Target, a core-binding (CB) domain-containing protein: MTNQKMAYAFEEAAEQCGYSIRTLKQHVADGNLAARYANTKGVIRREDLAEWLDSLPAESPEKYTPATITRDVG
Starting antibody, heavy chain (VH) then light chain (VL): VH: QVQLVESGPALVKPTQTLTLTCSFSGFSLSESGTRISWIRQPPGKALEWLALILRSDLKQYSSSLKTRLTISKDTSKSQVVLTMTNMDPVDTATYYCARVSKLSSEGTWAIDLWGRGTLVTVSS VL: QPVLTQPPSASGTPGQRVTISCSGSSSNIGAYYVSWYQQVPGTAPKLLIYGNNERPSGVPDRFSGSKSATSASLAISGLQSEDEADYYCAARDVRRIFQNVFGGGTKLTVL

This is the structural model for those sequences.
Amino acid sequence: MTNQKMAYAFEEAAEQCGYSIRTLKQHVADGNLAARYANTKGVIRREDLAEWLDSLPAESPEKYTPATITRDVG
Amino acid sequence: QVQLVESGPALVKPTQTLTLTCSFSGFSLSESGTRISWIRQPPGKALEWLALILRSDLKQYSSSLKTRLTISKDTSKSQVVLTMTNMDPVDTATYYCARVSKLSSEGTWAIDLWGRGTLVTVSS
Amino acid sequence: QPVLTQPPSASGTPGQRVTISCSGSSSNIGAYYVSWYQQVPGTAPKLLIYGNNERPSGVPDRFSGSKSATSASLAISGLQSEDEADYYCAARDVRRIFQNVFGGGTKLTVL
């Protein structure tokens, strides 16, 4: 039985979910996927990757247009 | 019992900052598949989505209002807080706190619980 | 302008079937399931339909929904006086996957 990691680097997350690193980084930039940083290298927590996958459309969109990023702003 | 209650009602002067608290019971934001959203409705007008916060602390805001909105949560108090700066009379509306839930394993999400709403009036 | 387009009003007499349309695009209704909300005047909205055509517990089966391509429809059969309300369609959008976009609402009058 393989132990699951608590968090993934972007390369590992791509392997786990079947999307490219570019796609994952775009969704982080768009505010759709949570990433965490202890330094300049980002990781994606296992549960945040799962939540993101659950939120994707069930039907293939004709064209994906990235949204403007909105994050904690004061 | 499961419910959401918005703070208020509120009377706010133009340029002031609005702070609304959503207190909820009977569920937890730490549960998978639960999100809190704010939606407003000016008198006699349509619903307008404002903001949403997830368990992960991920946040999204209305693109037209993003510079004026801040959403935060306090899971230990079962509260979500919306702050809106630089209020104007056009922001007079009923503000709703709402729960967004996953209603099927196929990723069907909907607003399955609405608060009663709170009237915010902005006038000099 | 609302992202989803609904007729501003609809009407019917008790016992009739009425439909309310909701028109969107490939980025919202074309990609995501549609939900419908009923708002009786002076009250908060409530969930009426989710997943295009699913009813939550307590919603009568005379309410039904459908979706085709980038449009959705709410049907109310056996119209009753208590169905007089505002009806809103909603869907998420692929550009901001957590944001709901709403229709402008349809005021249903029961004559």

The modelled site on the target combines a helical stretch, E47, D48, E51, W52, D54 and S55, with the end of another helix at H27 and D30. Loops complete it: G31 to A34, R36 and R45 on one side, and L56 to E59, P61, E62 and Y64 on the other. The helical part is rich in acids, while the second loop offers prolines and other nonpolar surface.

In the starting model, the heavy chain covers the acids and the G31 to A34 loop. R35 hydrogen-bonds to S55, R55 pairs with E51, K102 pairs with D54, L58 packs against the loop, and Q60 hydrogen-bonds to G31 and N32. The light chain covers the rest: Y32, Y33 and V94 lie along the proline-containing loop, K67 pairs with E59, R92 reaches S55, and I97 and F98 sit against N32 and S55.

Both the structures and the binding effects here are computed from modelled complexes, not measured. Residues are numbered straight along each chain, not by an antibody scheme.

## Heavy 56

What does a swap of S to T at position 56 of the heavy chain, in CDR-H2, do to predicted binding?

The variant is a better predicted binder and becomes the new parent sequence. S56 uses its backbone to hydrogen-bond to the target's R36. T56 keeps that bond, packs on E47 and adds a hydrogen bond to D48. The pose shifts, costing R55 its packing on E47 and L58 its contacts with G31 and N32. T keeps the hydroxyl of S and adds a methyl group, which probably helps it serve both polar and packing roles.

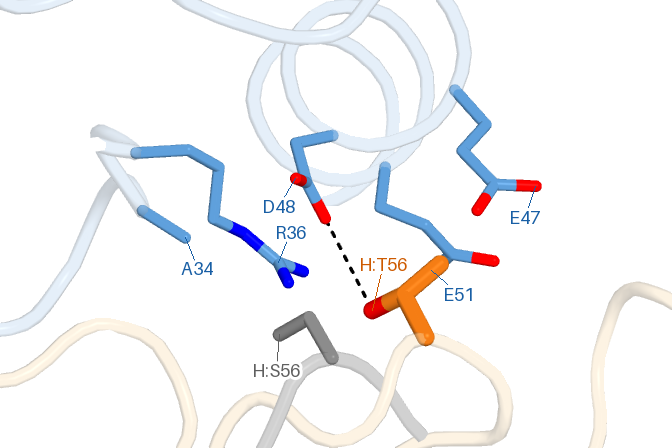
Heavy S to T at position 56, with the old side chain gray, the new one orange, and target residues A34, R36, E47, D48 and E51 blue. Only one of the repeated predictions is pictured each time, with dashes for its possible hydrogen bonds; the description keeps to bonds found in a majority of the models.

## Heavy 105 and light 98

How does the parent sequence respond to S to E at heavy position 105 together with F to H at light position 98?

This variant ranks far lower, so the parent sequence stays. Heavy S105, in CDR-H3, has no lasting target contact, while light F98, in CDR-L3, packs against N32 and S55. The model finds no dependable placement for the variant, so its new contacts cannot be read. E105 brings negative charge towards an acidic target, a possible source of repulsion, but the pair does not show which swap does the harm.

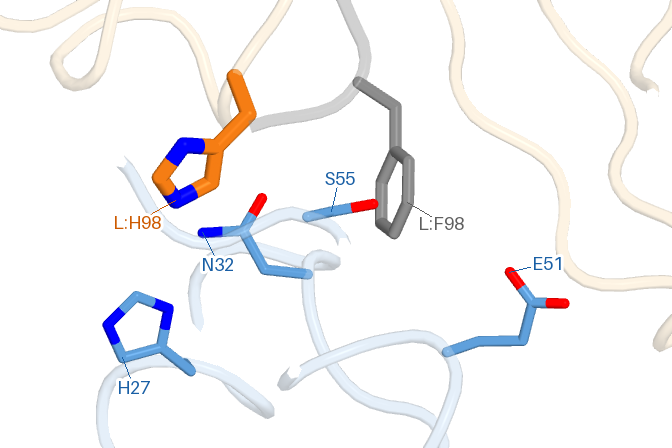
Light F to H at position 98, with the variant laid onto the earlier pose, near target residues H27, N32, E51 and S55.

## Light 30

Light position 30, in CDR-L1, holds a G. What if it becomes M?

Computed binding goes down, and the parent sequence is kept. G30 only grazes the target's E59, and M30 does little more, brushing P61, E62 and K63. Meanwhile, neighbouring Y32 loses its side-chain hydrogen bond to the backbone of S55 and its packing on L56. The added bulk may disturb Y32 without earning a firm contact of its own.

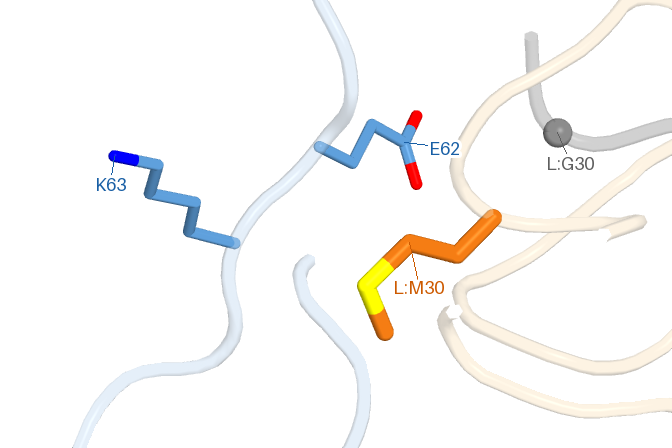
Light G to M at position 30, with target residues E62 and K63.

## Light 33 and light 98

Can the light chain take Y to P at position 33 and F to H at position 98 in one variant?

The modelled interaction is about as strong as before, and the parent sequence is retained. P33 gives up the packing of Y33 on A58. H98 keeps contact with N32 and gains a side-chain hydrogen bond to its backbone, but loses S55. The pose also shifts, and heavy W109 loses its hydrogen bond to the backbone of D54. The polar ring of H98 may offset some of the lost packing; the separate effects remain unknown.

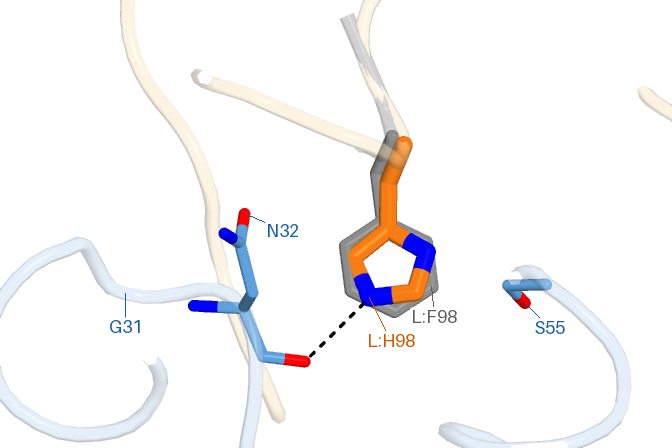
Light F to H at position 98, with the old binder laid onto the new pose, near target residues G31, N32 and S55.

## Heavy 60 and light 94

What follows from Q to Y at heavy position 60 combined with V to K at light position 94?

The variant is predicted to bind far more weakly, leaving the parent sequence in place. The side chain of Q60, in CDR-H2, hydrogen-bonds to the backbone of G31 and to N32. V94, in CDR-L3, packs on P57 and P61. No trustworthy pose emerges to show what replaces these contacts. A charged K is probably a poor match for the nonpolar surface V94 covers, though Y60 may share the blame.

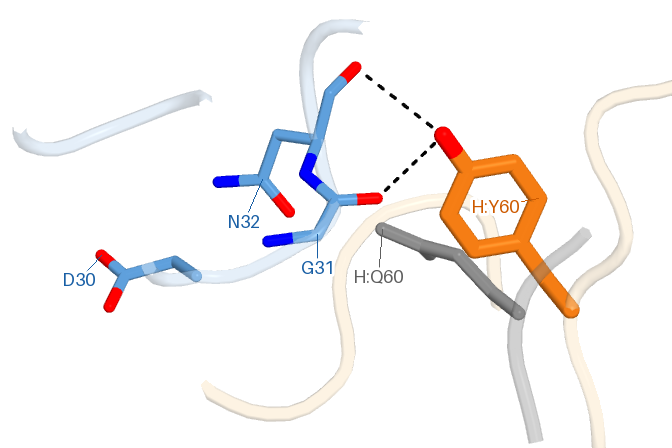
Heavy Q to Y at position 60, with target residues D30, G31 and N32.

## Heavy 56 and light 33

Suppose T becomes W at heavy position 56 while Y becomes R at light position 33. Does the interface accommodate both?

It is a much poorer predicted binder, and the parent sequence carries on. T56 starts with its backbone bond to R36, packing on E47 and a hydrogen bond to D48; Y33 starts by packing on A58. The variant's placement is too uncertain to tell which contacts survive. W is far larger than T and may not fit the same space, but R33 changes too, so the fault cannot be assigned.

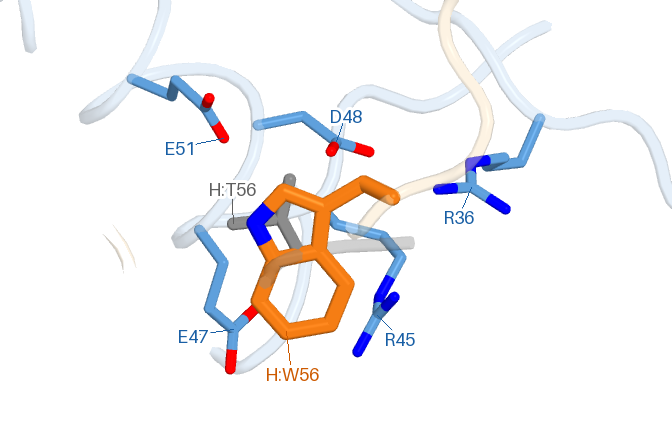
Heavy T to W at position 56, with target residues R36, R45, E47, D48 and E51.

## Heavy 102

Is H an adequate stand-in for K at heavy position 102, in CDR-H3?

The variant ranks far lower, and the parent sequence remains. K102 packs on the target's D54 and forms a salt bridge with it. With H102, the model no longer gives a reliable pose. H is shorter than K and often uncharged near neutral pH, so it probably makes a weaker partner for D54. This swap stands alone, so the predicted loss belongs to it.

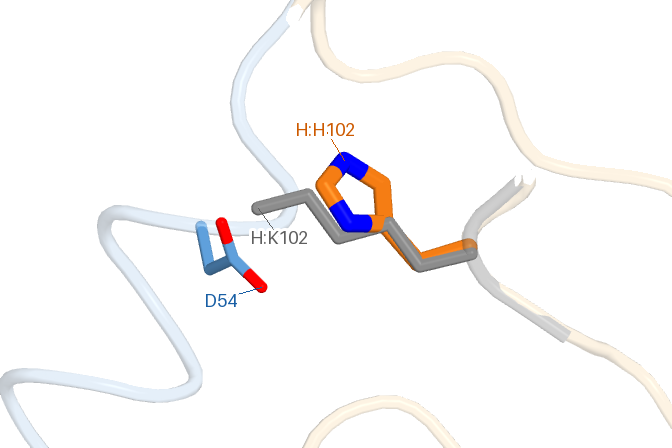
Heavy K to H at position 102, with the variant laid onto the earlier pose, near target residue D54.

## Heavy 35 and heavy 56

What happens when R becomes Y at heavy position 35 and T returns to S at position 56?

The modelled interaction gets weaker; the parent sequence is unchanged. R35, in CDR-H1, has a salt bridge with E51 and a hydrogen bond to S55, and Y35 holds neither. S56 keeps only the backbone bond to R36. The pose shifts: R55 gains packing on E47 and a salt bridge with D48, and L58 trades L33 for G31. Light R92 loses the backbone of S55. Y lacks the positive charge of R, a likely part of the cost, alongside the reversal at 56.

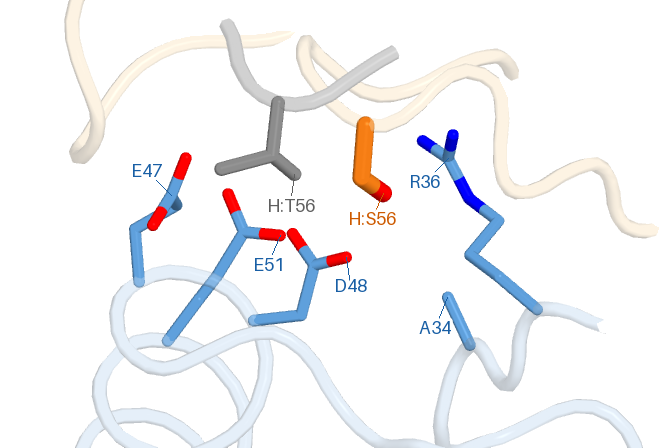
Heavy T to S at position 56, with target residues A34, R36, E47, D48 and E51.

## Heavy 60 and light 97

How much depends on heavy Q60 and light I97 if they become G and P?

Computed binding goes down sharply, so the parent sequence holds. G60 has no side chain to replace the hydrogen bonds of Q60 to G31 and N32. P97 merely skims D30, G31 and N32, where I97 packs on N32 and S55 and makes a backbone hydrogen bond to N32. The pose moves, L54 leaves E51, and T56 loses E47 and D48. R55 now packs on E47 and pairs with D48, but it also sits near the like-charged R45. The two swaps cannot be separated.

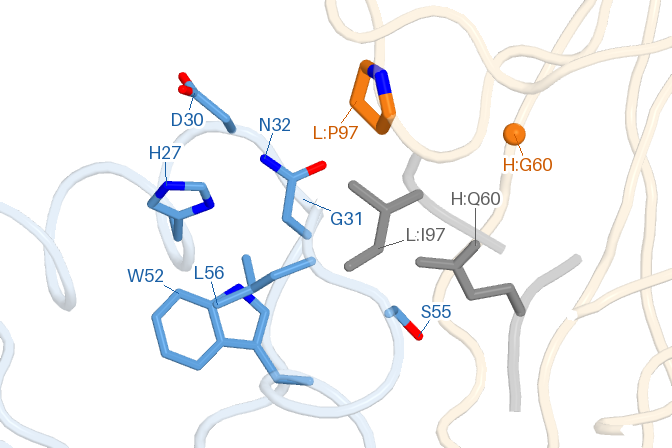
Light I to P at position 97 and heavy Q to G at position 60, with target residues H27, D30, G31, N32, W52, S55 and L56.

## Heavy 58 and light 94

Would polar side chains serve at two packing positions, with L to T at heavy 58 and V to Q at light 94?

The variant is predicted to bind far more weakly, and the parent sequence is kept. L58 packs on L33 and A34, while V94 packs on P57 and P61. The model offers no convincing arrangement once both change. Losing nonpolar surface at both sites is a plausible cause, although the shares of T58 and Q94 are unknown.

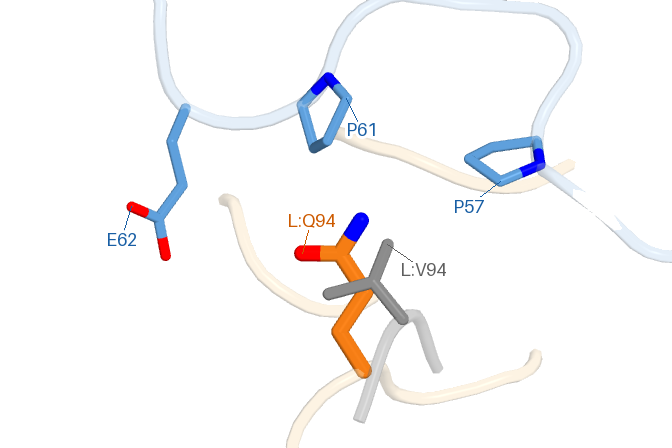
Light V to Q at position 94, with the variant laid onto the earlier pose, near target residues P57, P61 and E62.

## Light 100

Light N100, in CDR-L3, has no lasting contact with the target. Does changing it to T matter?

It does: the variant ranks higher and becomes the parent sequence. T100 has no lasting target contact either, and no other contact change accounts for the gain. The interface therefore leaves this predicted improvement unexplained.

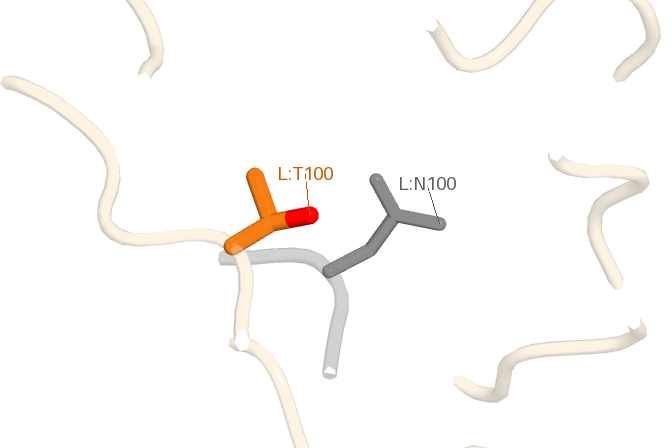
Light N to T at position 100, with no target residue close enough to be drawn.

## Light 32

If Y becomes I at light position 32, in CDR-L1, is a nonpolar side chain enough?

The variant is a poorer predicted binder, and the parent sequence stays. Y32 hydrogen-bonds through its side chain to the backbone of S55 and packs on L56 and P57; I32 keeps only P57. In the shifted pose, Y33 packs on E59, and R96 packs on and pairs with D30. Against that, heavy T56 loses its backbone bond to R36, and L58 loses L33 and A34. I has no hydroxyl, so it probably cannot fill the mixed role of Y.

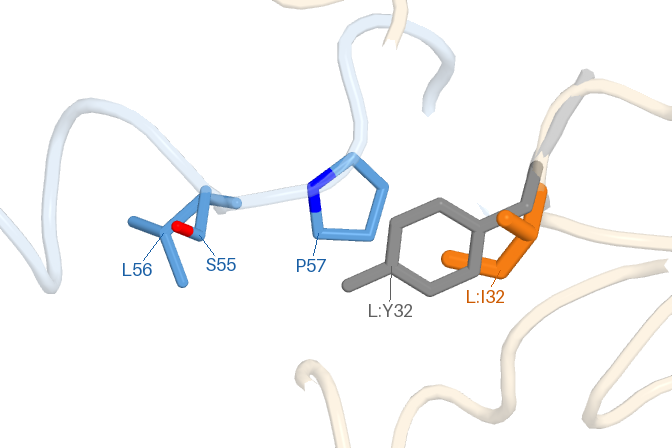
Light Y to I at position 32, with target residues S55, L56 and P57.

## Heavy 54

How much side chain does heavy position 54, in CDR-H2, need? Try L to A.

Predicted binding is essentially level, and the parent sequence is retained. A54 still packs on E51, as L54 does. Around it, R55 loses its salt bridge with E51, T56 loses D48, and L58 loses A34. In return, T56 packs on E51 and makes a backbone hydrogen bond to R45, and light R92 hydrogen-bonds to S55. A small nonpolar residue seems sufficient here, perhaps because the surrounding gains and losses roughly balance.

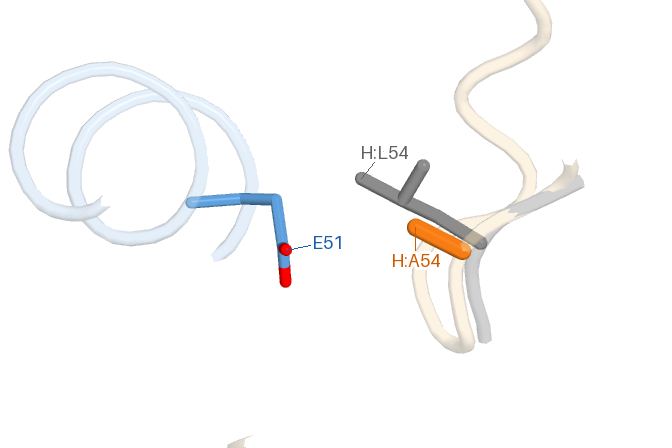
Heavy L to A at position 54, with target residue E51.

## Heavy 35, R to K

At heavy position 35, does K do the work of R?

No: the modelled interaction gets far weaker, and the parent sequence remains. K35 keeps the salt bridge with E51 but loses the hydrogen bond to S55. R55 also loses its salt bridge with E51, and W109 its hydrogen bond to the backbone of D54. Positive charge alone appears insufficient; R can form more hydrogen bonds than K, which may be why it suits this spot.

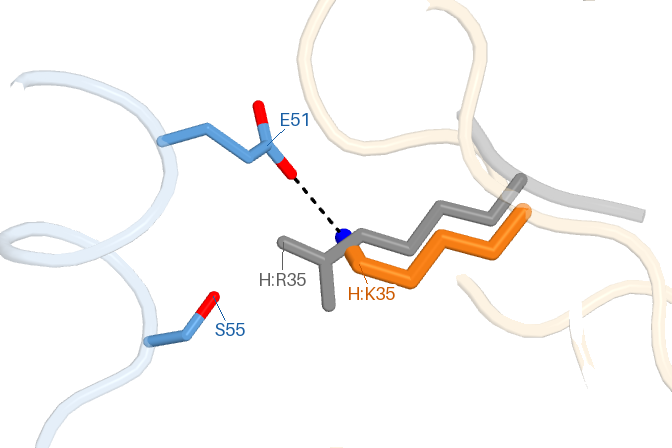
Heavy R to K at position 35, with target residues E51 and S55.

## Heavy 56 and heavy 109

What does the heavy chain make of T to S at position 56 plus W to Y at position 109?

This variant ranks lower, leaving the parent sequence as it is. S56 keeps the backbone bond to R36 but loses E47 and D48. In CDR-H3, Y109 packs on D54, whereas W109 hydrogen-bonds to its backbone. L58 gains G31 and N32, which evidently does not compensate. The smaller S probably contributes to the loss, but the part played by Y109 is not isolated.

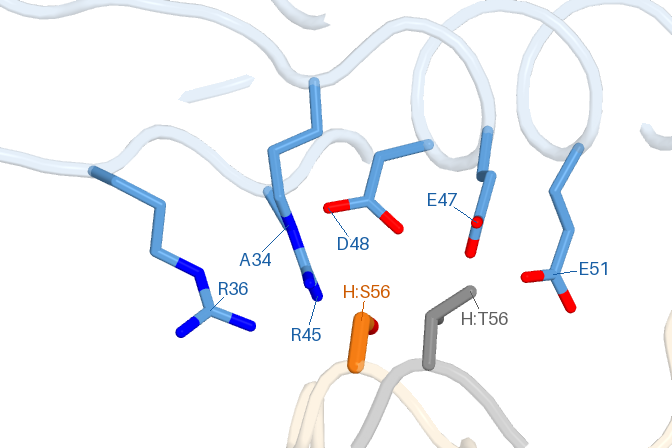
Heavy T to S at position 56, with target residues A34, R36, R45, E47, D48 and E51.

## Heavy 54 and light 26

Now L becomes V at heavy position 54 and S becomes V at light position 26, in CDR-L1. Which way does the prediction move?

The variant is predicted to bind more tightly and becomes the parent sequence. V54 keeps the packing on E51. V26 packs on the target's Y64, where S26 has no lasting contact. T56 gains a backbone bond to R45, R92 a hydrogen bond to S55, and I97 a backbone bond to S55. V26 plausibly helps by offering Y64 a nonpolar surface, but the pair shares the credit.

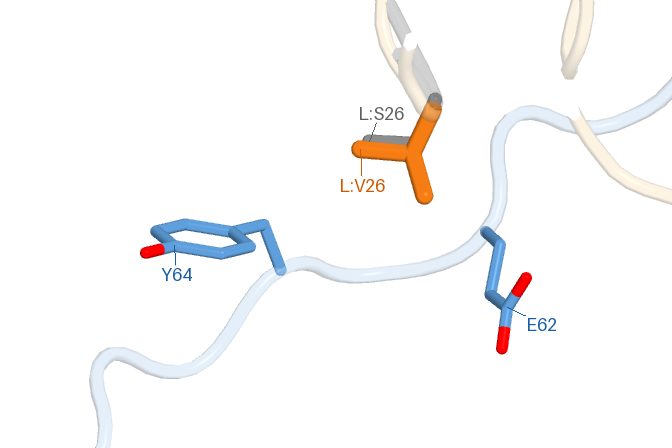
Light S to V at position 26, with target residues E62 and Y64.

## Heavy 35, R to N

Could N, a shorter polar side chain, replace R at heavy position 35?

The variant is a far poorer predicted binder, so the parent sequence stands. R35 hydrogen-bonds to S55, and N35 makes no lasting contact. T56 also loses its backbone bond to R45, and light R92 loses its hydrogen bonds to both the backbone and side chain of S55. N is shorter and uncharged, so it probably cannot replace R here.

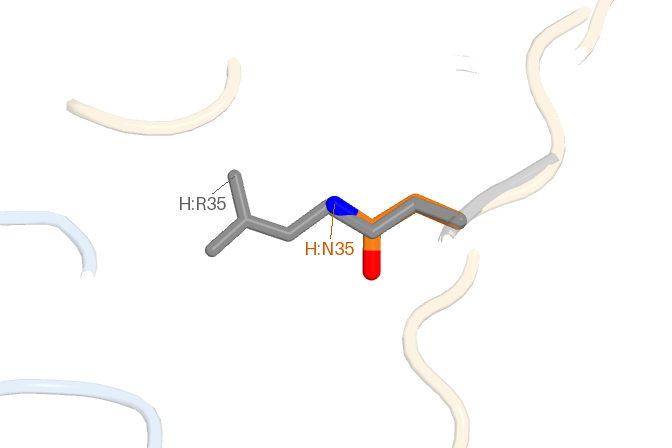
Heavy R to N at position 35, with the old binder laid onto the new pose and no target residue close enough to be drawn.

## The resulting design

Which sequence ranks highest overall? It is the last parent sequence, carrying T56 and V54 in the heavy chain and T100 and V26 in the light chain. It ranks far above the start, with moderate confidence in its modelled interface.

Final antibody, heavy chain then light chain: VH: QVQLVESGPALVKPTQTLTLTCSFSGFSLSESGTRISWIRQPPGKALEWLALIVRTDLKQYSSSLKTRLTISKDTSKSQVVLTMTNMDPVDTATYYCARVSKLSSEGTWAIDLWGRGTLVTVSS VL: QPVLTQPPSASGTPGQRVTISCSGSVSNIGAYYVSWYQQVPGTAPKLLIYGNNERPSGVPDRFSGSKSATSASLAISGLQSEDEADYYCAARDVRRIFQTVFGGGTKLTVL

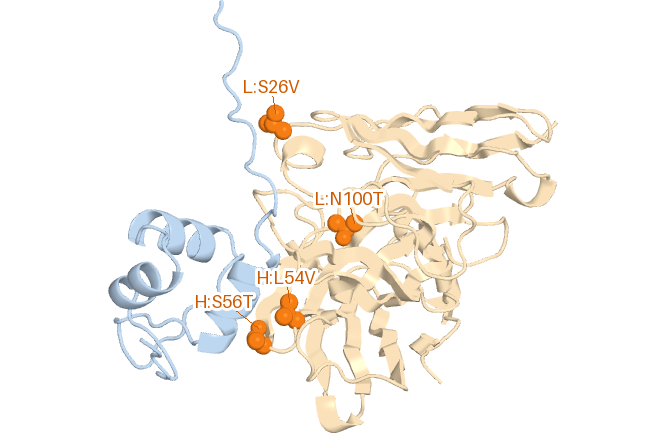
The whole final complex, with the target pale blue, the binder pale orange, and the side chains that differ from the start shown as orange spheres.

## What this target wants

What do the predictions favor? Against the acidic helix, they favor specific basic side chains: R at heavy 35, where K and N each fail alone, and K at heavy 102, where H fails. Heavy 56 suits T, which ranks above S in a direct comparison. Heavy 54 needs only modest nonpolar bulk, since A matches L, while V is tested only alongside V26.

Along the proline-containing loop, Y at light 32 combines packing with a hydrogen bond, and I falls short. V at light 94 looks worth keeping, since both polar replacements coincide with large losses, though each has a partner swap. The same caution applies to L at heavy 58, Q at heavy 60 and I at light 97. Light 33 and 98 look more forgiving, as P and H together leave the prediction level.

Avoid M at light 30, and be wary of E at heavy 105 and W at heavy 56, whose effects are not isolated. T at light 100 is favored without a visible contact to explain it, a reminder that the modelled interface does not account for everything.